The target is a phosphopantetheine-binding protein from Streptomyces.

Target sequence: MNQFQKVITDVLSDHFKVDRQLIHSDATFADIRFDSLVLVELALVLENELDIRVADGELRDHMTIAEAAELVAAKKAVL

Starting binder sequence: MKELLKELEELEKEFEEFADKNREYFGPEEIKLYRQGQRRIQELEKEAKKGKDSLSLSIKIKYLKKAIKRLIDKIREKRALRRRRRRR

A model of the two together, with the target as the first chain:
Amino acid sequence: MNQFQKVITDVLSDHFKVDRQLIHSDATFADIRFDSLVLVELALVLENELDIRVADGELRDHMTIAEAAELVAAKKAVL
Amino acid sequence: MKELLKELEELEKEFEEFADKNREYFGPEEIKLYRQGQRRIQELEKEAKKGKDSLSLSIKIKYLKKAIKRLIDKIREKRALRRRRRRR
């Protein structure tokens, strides 16, 4: 599990109170019943925690936790 | 903790007033977002009434306010865009 997947998992558990047993690489945000407003809230938390920019709509309900971690990793990489 | 509850109650009222005044710009998606936001505010009001971890609650309120502001800004943009499209 990469470091960003751990950060996302911790935010989901601590800030949003998602049961950790529901948080795994292949789970989608729809699987944990995240709605559009909660995804905006998540993006804002991640922007602050990781000092990145997450545009409106970049986090989608069909994305998995692993895909969200890859998105964040790409934003931290400078190439 | 009573300050955080008051802040949430004010947010709830202001958001409702904004939605009422701008109802014509709320399509089905915006109505859904509005309901989700009000439900989230009410969840945090319950936390405030329990008197639990106030620092954690303050942080949650901060981010909820920002998320609600994005919906408000989206509605304002729809209103402005509608005026511009009439120009052509």

None of these binders has been made or assayed, so every structure and binding effect described is a prediction.

In the first step, R40K/I59A is predicted to be strongly deleterious. In the starting design, R40 on helix 2 forms a salt bridge with target E41, while I59 on helix 3 only grazes target H15. The variant has no reliable binding pose. Lysine keeps the charge but lacks arginine's reach, and alanine removes hydrophobic bulk, so either could be responsible. The starting design remains the current lead.

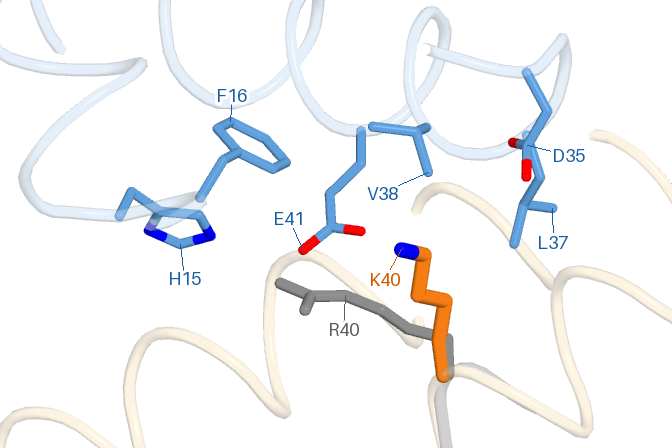
R40K, laid onto the earlier pose near target F16, L37 and E41, with the old side chain gray, the new one orange and target residues blue. These views use one predicted model apiece and draw its polar contacts as dashes; the text follows the consensus of the predictions, so the two can differ.

K60S gives a poorer predicted binder. K60, on helix 3, packs against target H15 but lies near the like charge of target K17. Serine removes that potential repulsion, yet the binder no longer docks convincingly. Lysine's packing may be worth more than its charge costs, and it is retained.

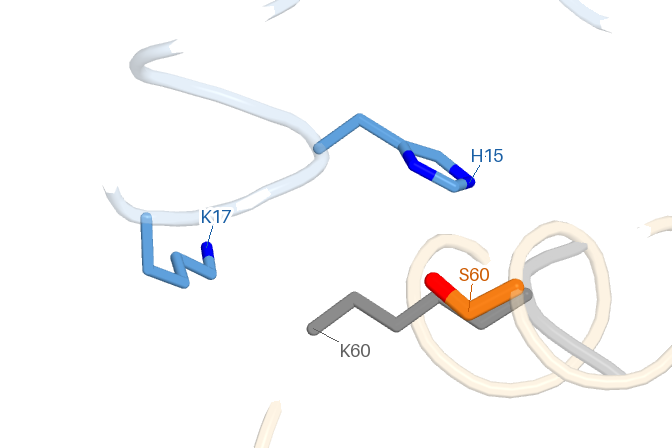
K60S beside target H15 and K17.

With Q36V, predicted binding is reduced. Q36, on helix 2, rests against target D35 and hydrogen bonds to the backbone of target L37. Valine preserves the packing, but its side chain cannot hydrogen bond, which suggests that a polar group is useful here. The salt bridge between binder R70 and target E47 also disappears. Q36 stays.

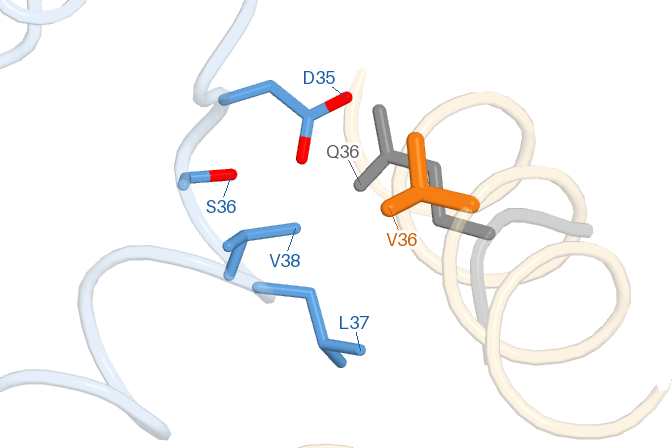
Q36V with target D35, S36, L37 and V38.

E29S is predicted to be neutral. The helix 2 glutamate only brushes target S36, and the shorter serine makes no persistent contact. This peripheral position seems to contribute little, and the current lead is kept.

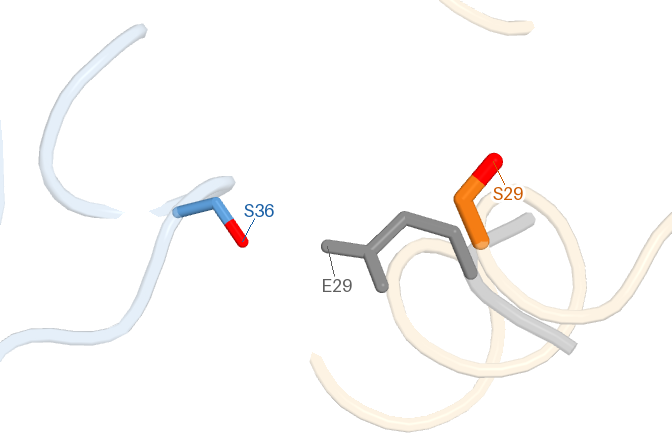
E29S near target S36.

The pair L33H/Y63V yields a much poorer predicted binder. L33, on helix 2, lies against target S36 and L37. Y63, on helix 3, covers target H15, L44, V45 and N48 and hydrogen bonds to that asparagine. Histidine makes the first site more polar, while valine gives up both ring and hydroxyl at the second. No dependable pose remains to separate these effects, and both substitutions are dropped.

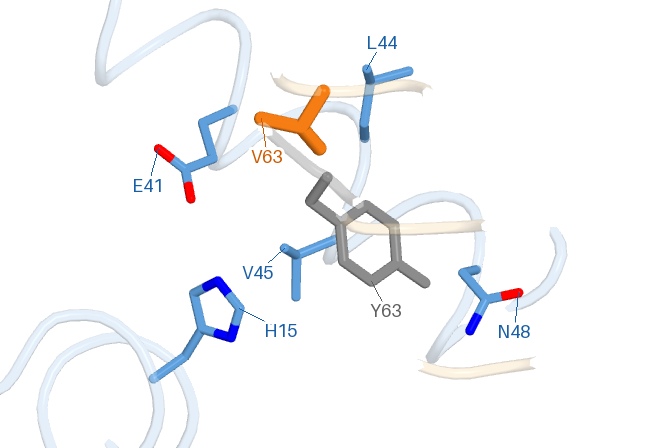
Y63V among target H15, E41, L44, V45 and N48.

Predicted binding is sharply reduced by K60R/A67I. In the current lead, K60 contacts target H15, and the methyl group of A67 on helix 3 sits against target V40 and E41. Isoleucine may be too large for that close approach, or arginine may be poorly tolerated near target K17. The variant has no well-defined pose and is set aside.

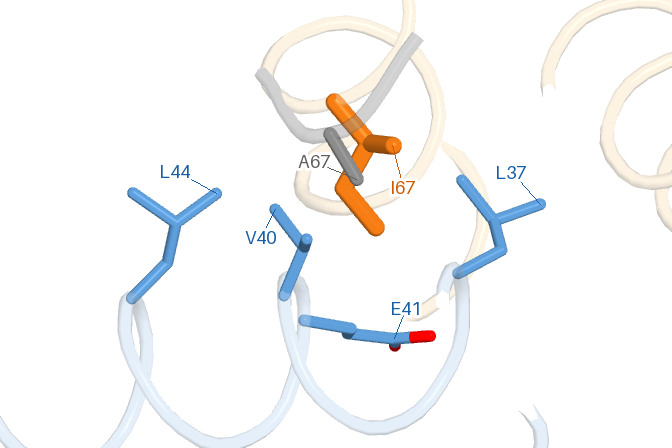
A67I facing target L37, V40, E41 and L44.

Q36F/L64E is predicted to be highly deleterious. Phenylalanine cannot reproduce the hydrogen bond from Q36 to the target backbone. On helix 3, glutamate replaces a leucine that lightly touches target L37 and E41, potentially bringing two negative charges together. Either could explain the lack of a credible pose, and neither is adopted.

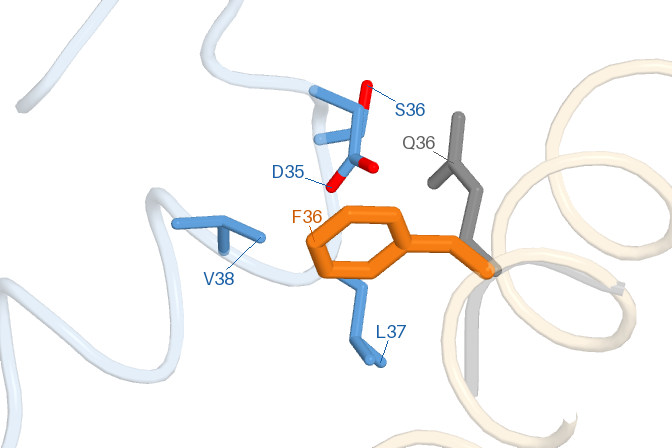
Q36F, laid onto the earlier pose, with target D35, S36, L37 and V38.

L64A is predicted to be beneficial. The leucine makes only glancing contact with target L37 and E41, and alanine retains just the slight contact with E41. Meanwhile, binder Y63 gains packing against target E41. A plausible reading is that the smaller side chain lets helix 3 settle more favorably, so removing bulk improves a neighbor's fit. This variant becomes the current lead.

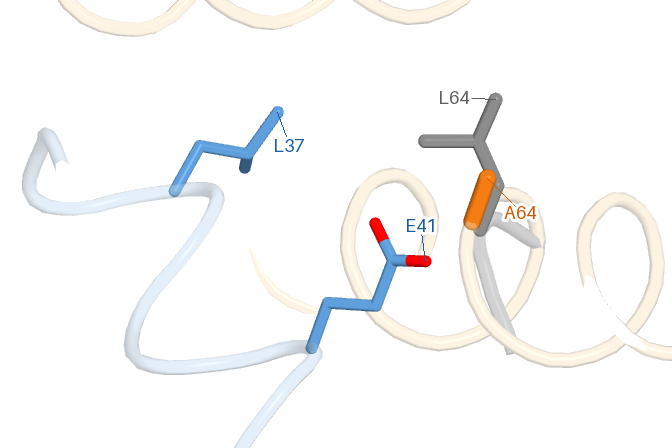
L64A opposite target L37 and E41.

L33M/E47R leaves predicted binding essentially unchanged. Methionine, also hydrophobic, meets target S36 and L37 as leucine does. Farther along helix 2, binder E47 has no lasting contact at this stage, whereas arginine packs against target K17. Binder Q36 also reaches target V38. The added contacts bring no net gain, and the current lead stands.

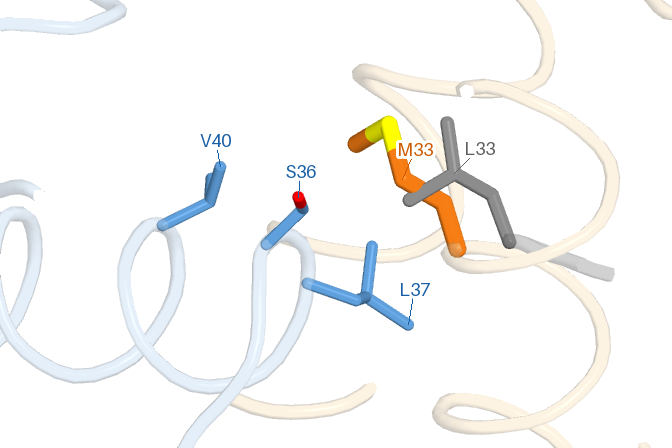
L33M with target S36, L37 and V40.

L33H/R70E is a far poorer predicted binder. In the current lead, R70 on helix 3 packs against target L44 and now forms its salt bridge with target D56. Glutamate would turn that attraction into repulsion, while histidine would weaken the hydrophobic contact of L33 with target L37. The pair cannot be placed reliably on the target and is discarded, with the share of each substitution unknown.

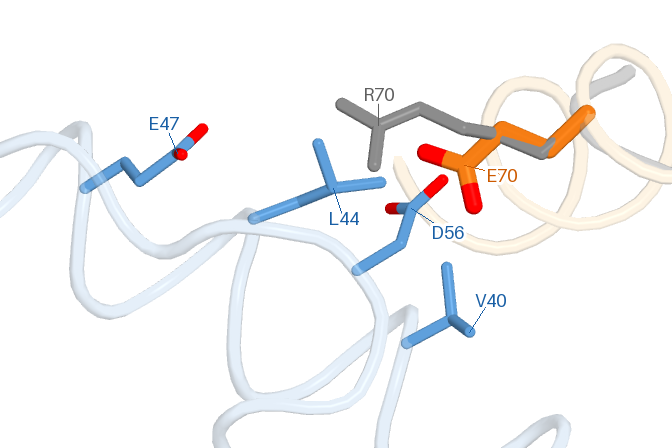
R70E, laid onto the earlier pose, near target V40, L44, E47 and D56.

For R40H/K60Q, predicted binding is greatly reduced. R40 now lies against target F16 as well as pairing with target E41, and K60 still leans on target H15. Histidine and glutamine are shorter than the residues they replace, and histidine is mostly uncharged at neutral pH. Lost reach or lost charge could account for the uncertain docking. The current lead is unaffected.

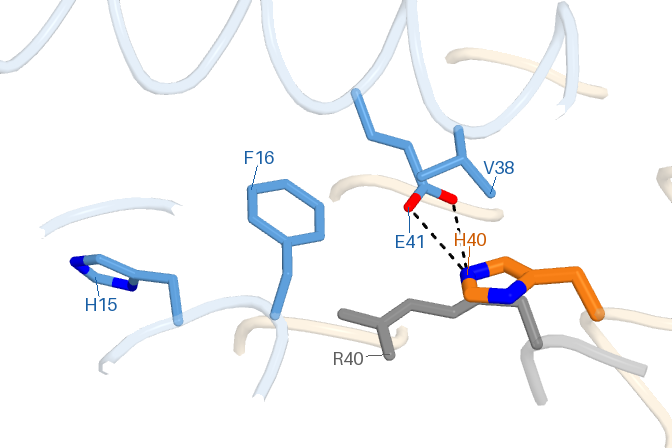
R40H among target H15, F16, V38 and E41.

R40K/A67V is predicted to be severely deleterious. A67 in the current lead nestles against target L37, V40 and E41, where a branched valine may not fit. Lysine, for its part, may not reproduce the contacts of R40 with target F16 and E41. No clear pose emerges, and since neither substitution is tried alone, the cause stays open. Both are rejected.

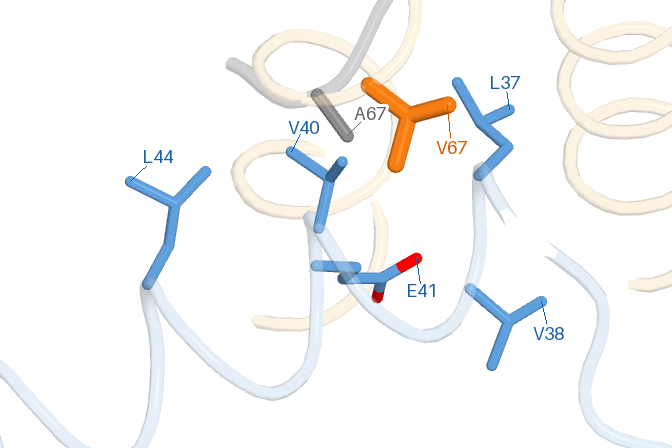
A67V, laid onto the earlier pose, with target L37, V38, V40, E41 and L44.

The combination K60Y/A64L gives a much poorer predicted binder. It puts a rigid ring where flexible K60 meets target H15 and restores the leucine near target E41. Returning to leucine should forfeit the earlier gain. However, the starting design docks with L64 and this variant has no trustworthy pose, so tyrosine probably contributes too. K60 and A64 are kept.

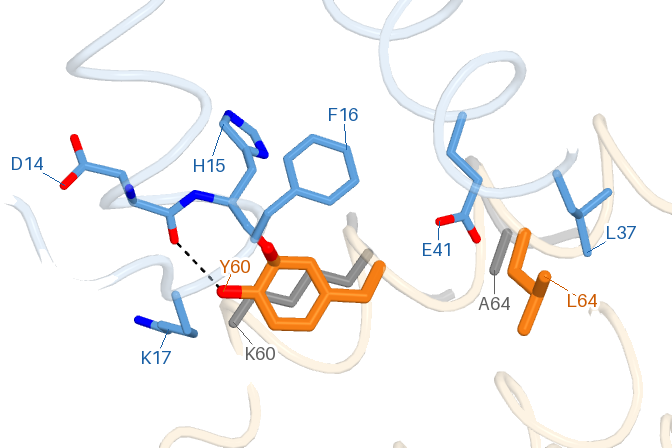
K60Y/A64L with target D14, H15, F16, K17, L37 and E41.

With Q36D/K50E, predicted binding is improved. Aspartate continues to pack against target D35 and hydrogen bonds to the backbone of target S36 instead of L37. Binder R40 also gains packing on target L37. The new carboxylate lies near the like charge of target D35, but it suits the start of a target helix, where backbone NH groups are typically exposed. Position 50, on helix 2, makes no steady contact as either residue, though its charge reversal could act indirectly. The credit cannot be divided, and both substitutions enter the current lead.

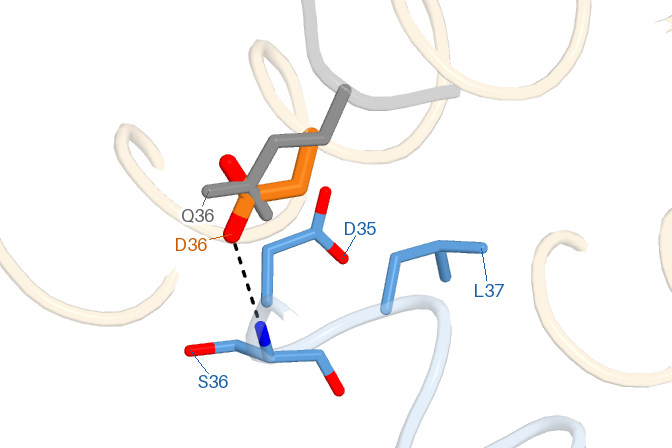
Q36D beside target D35, S36 and L37.

E30D/R70K produces a better predicted binder. Position 30, on helix 2, has no sustained target contact before or after. K70 preserves the salt bridge with target D56 and the packing on target L44, but gives up a contact that R70 makes with target V40. Elsewhere, binder D36 adds a hydrogen bond to target S36, beyond the one to its backbone. A subtle repositioning may underlie the gain, although the contacts do not show which substitution causes it. Both are carried forward.

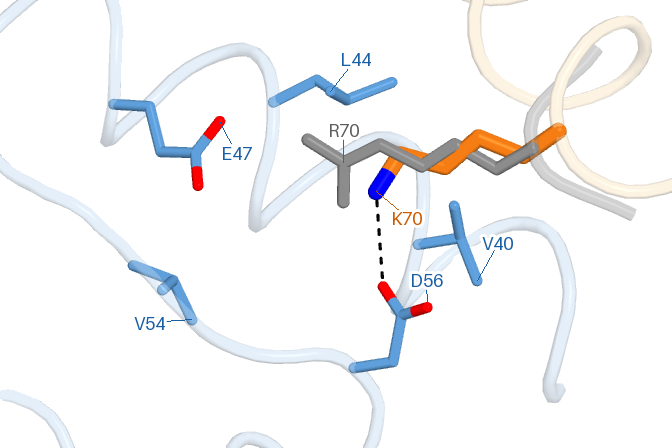
R70K with target V40, L44, E47, V54 and D56.

E47Y is predicted to be strongly deleterious. Binder E47, previously without a steady partner, packs against target K17 and forms a salt bridge with it in the current lead. Tyrosine cannot supply that charge, and the variant lacks a convincing pose. Arginine was tolerated here alongside L33M before the bridge appeared, so the value of glutamate may depend on the surrounding design. E47 is retained.

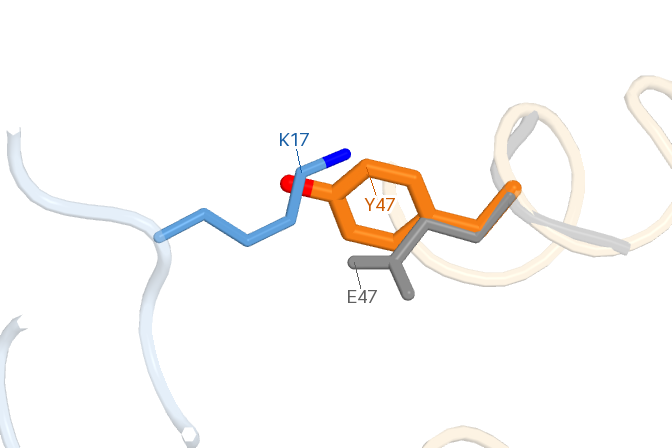
E47Y, laid onto the earlier pose, near target K17.

Predicted binding is heavily reduced with R39Q/K60F. R39, on helix 2, forms a salt bridge with target D35 that neutral glutamine cannot maintain. Its charge may also offset the repulsion between binder D36 and target D35. Phenylalanine changes the shape of the side chain that meets target H15. With no reliable pose, neither effect can be singled out, and the current lead holds.

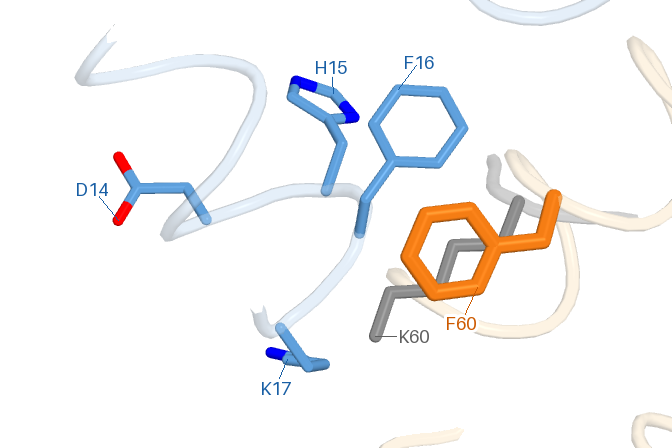
K60F alongside target D14, H15, F16 and K17.

R40H on its own gives a far poorer predicted binder. Histidine still contacts target L37, and it packs against and hydrogen bonds to target E41. However, the salt bridge and the contact with target F16 are gone, and binder A67 loses its packing on target E41. A hydrogen bond appears to be a poor replacement for arginine's charge and reach, so R40 stays.

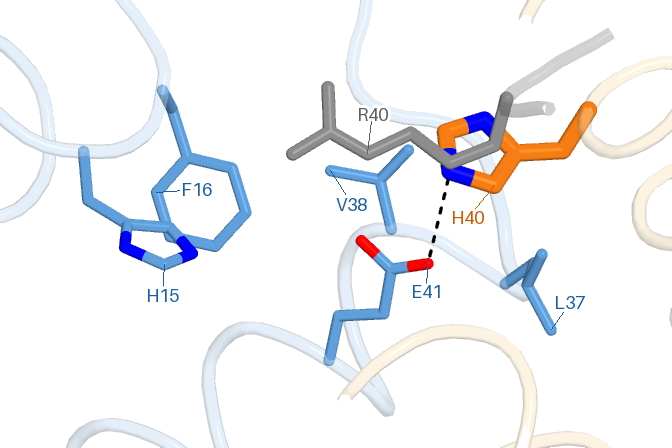
R40H with target H15, F16, L37, V38 and E41.

Y63Q/K66Y is predicted to be highly deleterious. Y63 spans target H15, E41, L44, V45 and N48. Glutamine could in principle keep the hydrogen bond to that asparagine, but it lacks the ring's broad surface. Nearby on helix 3, tyrosine adds bulk where K66 only skims target L44. No dependable pose is found, so a relocated ring does not seem to compensate, and it may do harm itself. The pair is not kept.

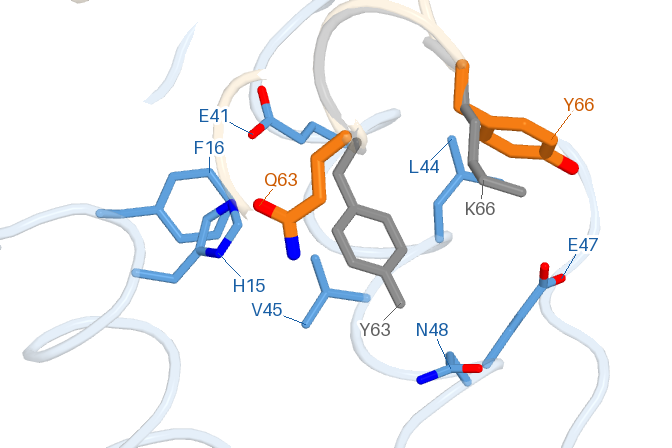
Y63Q/K66Y, laid onto the earlier pose, with target H15, F16, E41, L44, V45, E47 and N48.

The best design overall carries E30D/Q36D/K50E/L64A/R70K. It is a much better predicted binder than the starting design, and its interface is modelled with confidence.

Final binder sequence: MKELLKELEELEKEFEEFADKNREYFGPEDIKLYRDGQRRIQELEKEAKEGKDSLSLSIKIKYAKKAIKKLIDKIREKRALRRRRRRR

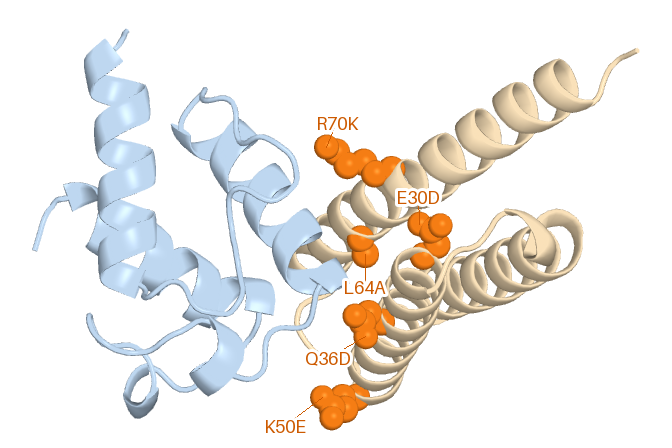
The final complex, with the target pale blue, the binder pale orange and side chains that differ from the start shown as orange spheres.

Against this target, the predictions favor a binder that lays helices 2 and 3 over the hydrophobic surface of target L37, V40, L44 and V45. Binder Y63 supplies a broad ring and a hydrogen bond to target N48, while small alanines at 64 and 67 appear to allow a close approach. Binder position 33 suits leucine, or apparently methionine, against target L37. Position 36 favors a polar residue able to hydrogen bond at the start of the target helix, with aspartate in the best design. Lysine is the preferred residue at 60, against target H15.

Around this packing, the predictions favor complementary charges: binder R40 with target E41, binder R39 with target D35, binder K70 with target D56, and binder E47 with target K17. The clearest substitutions to avoid, each tested alone, are R40H, E47Y, K60S and Q36V, along with a return to leucine at 64. Enlarging A67, removing the Y63 ring, placing histidine at 33, neutralizing R39 or making position 70 acidic also looks unfavorable, although that evidence comes only from paired substitutions.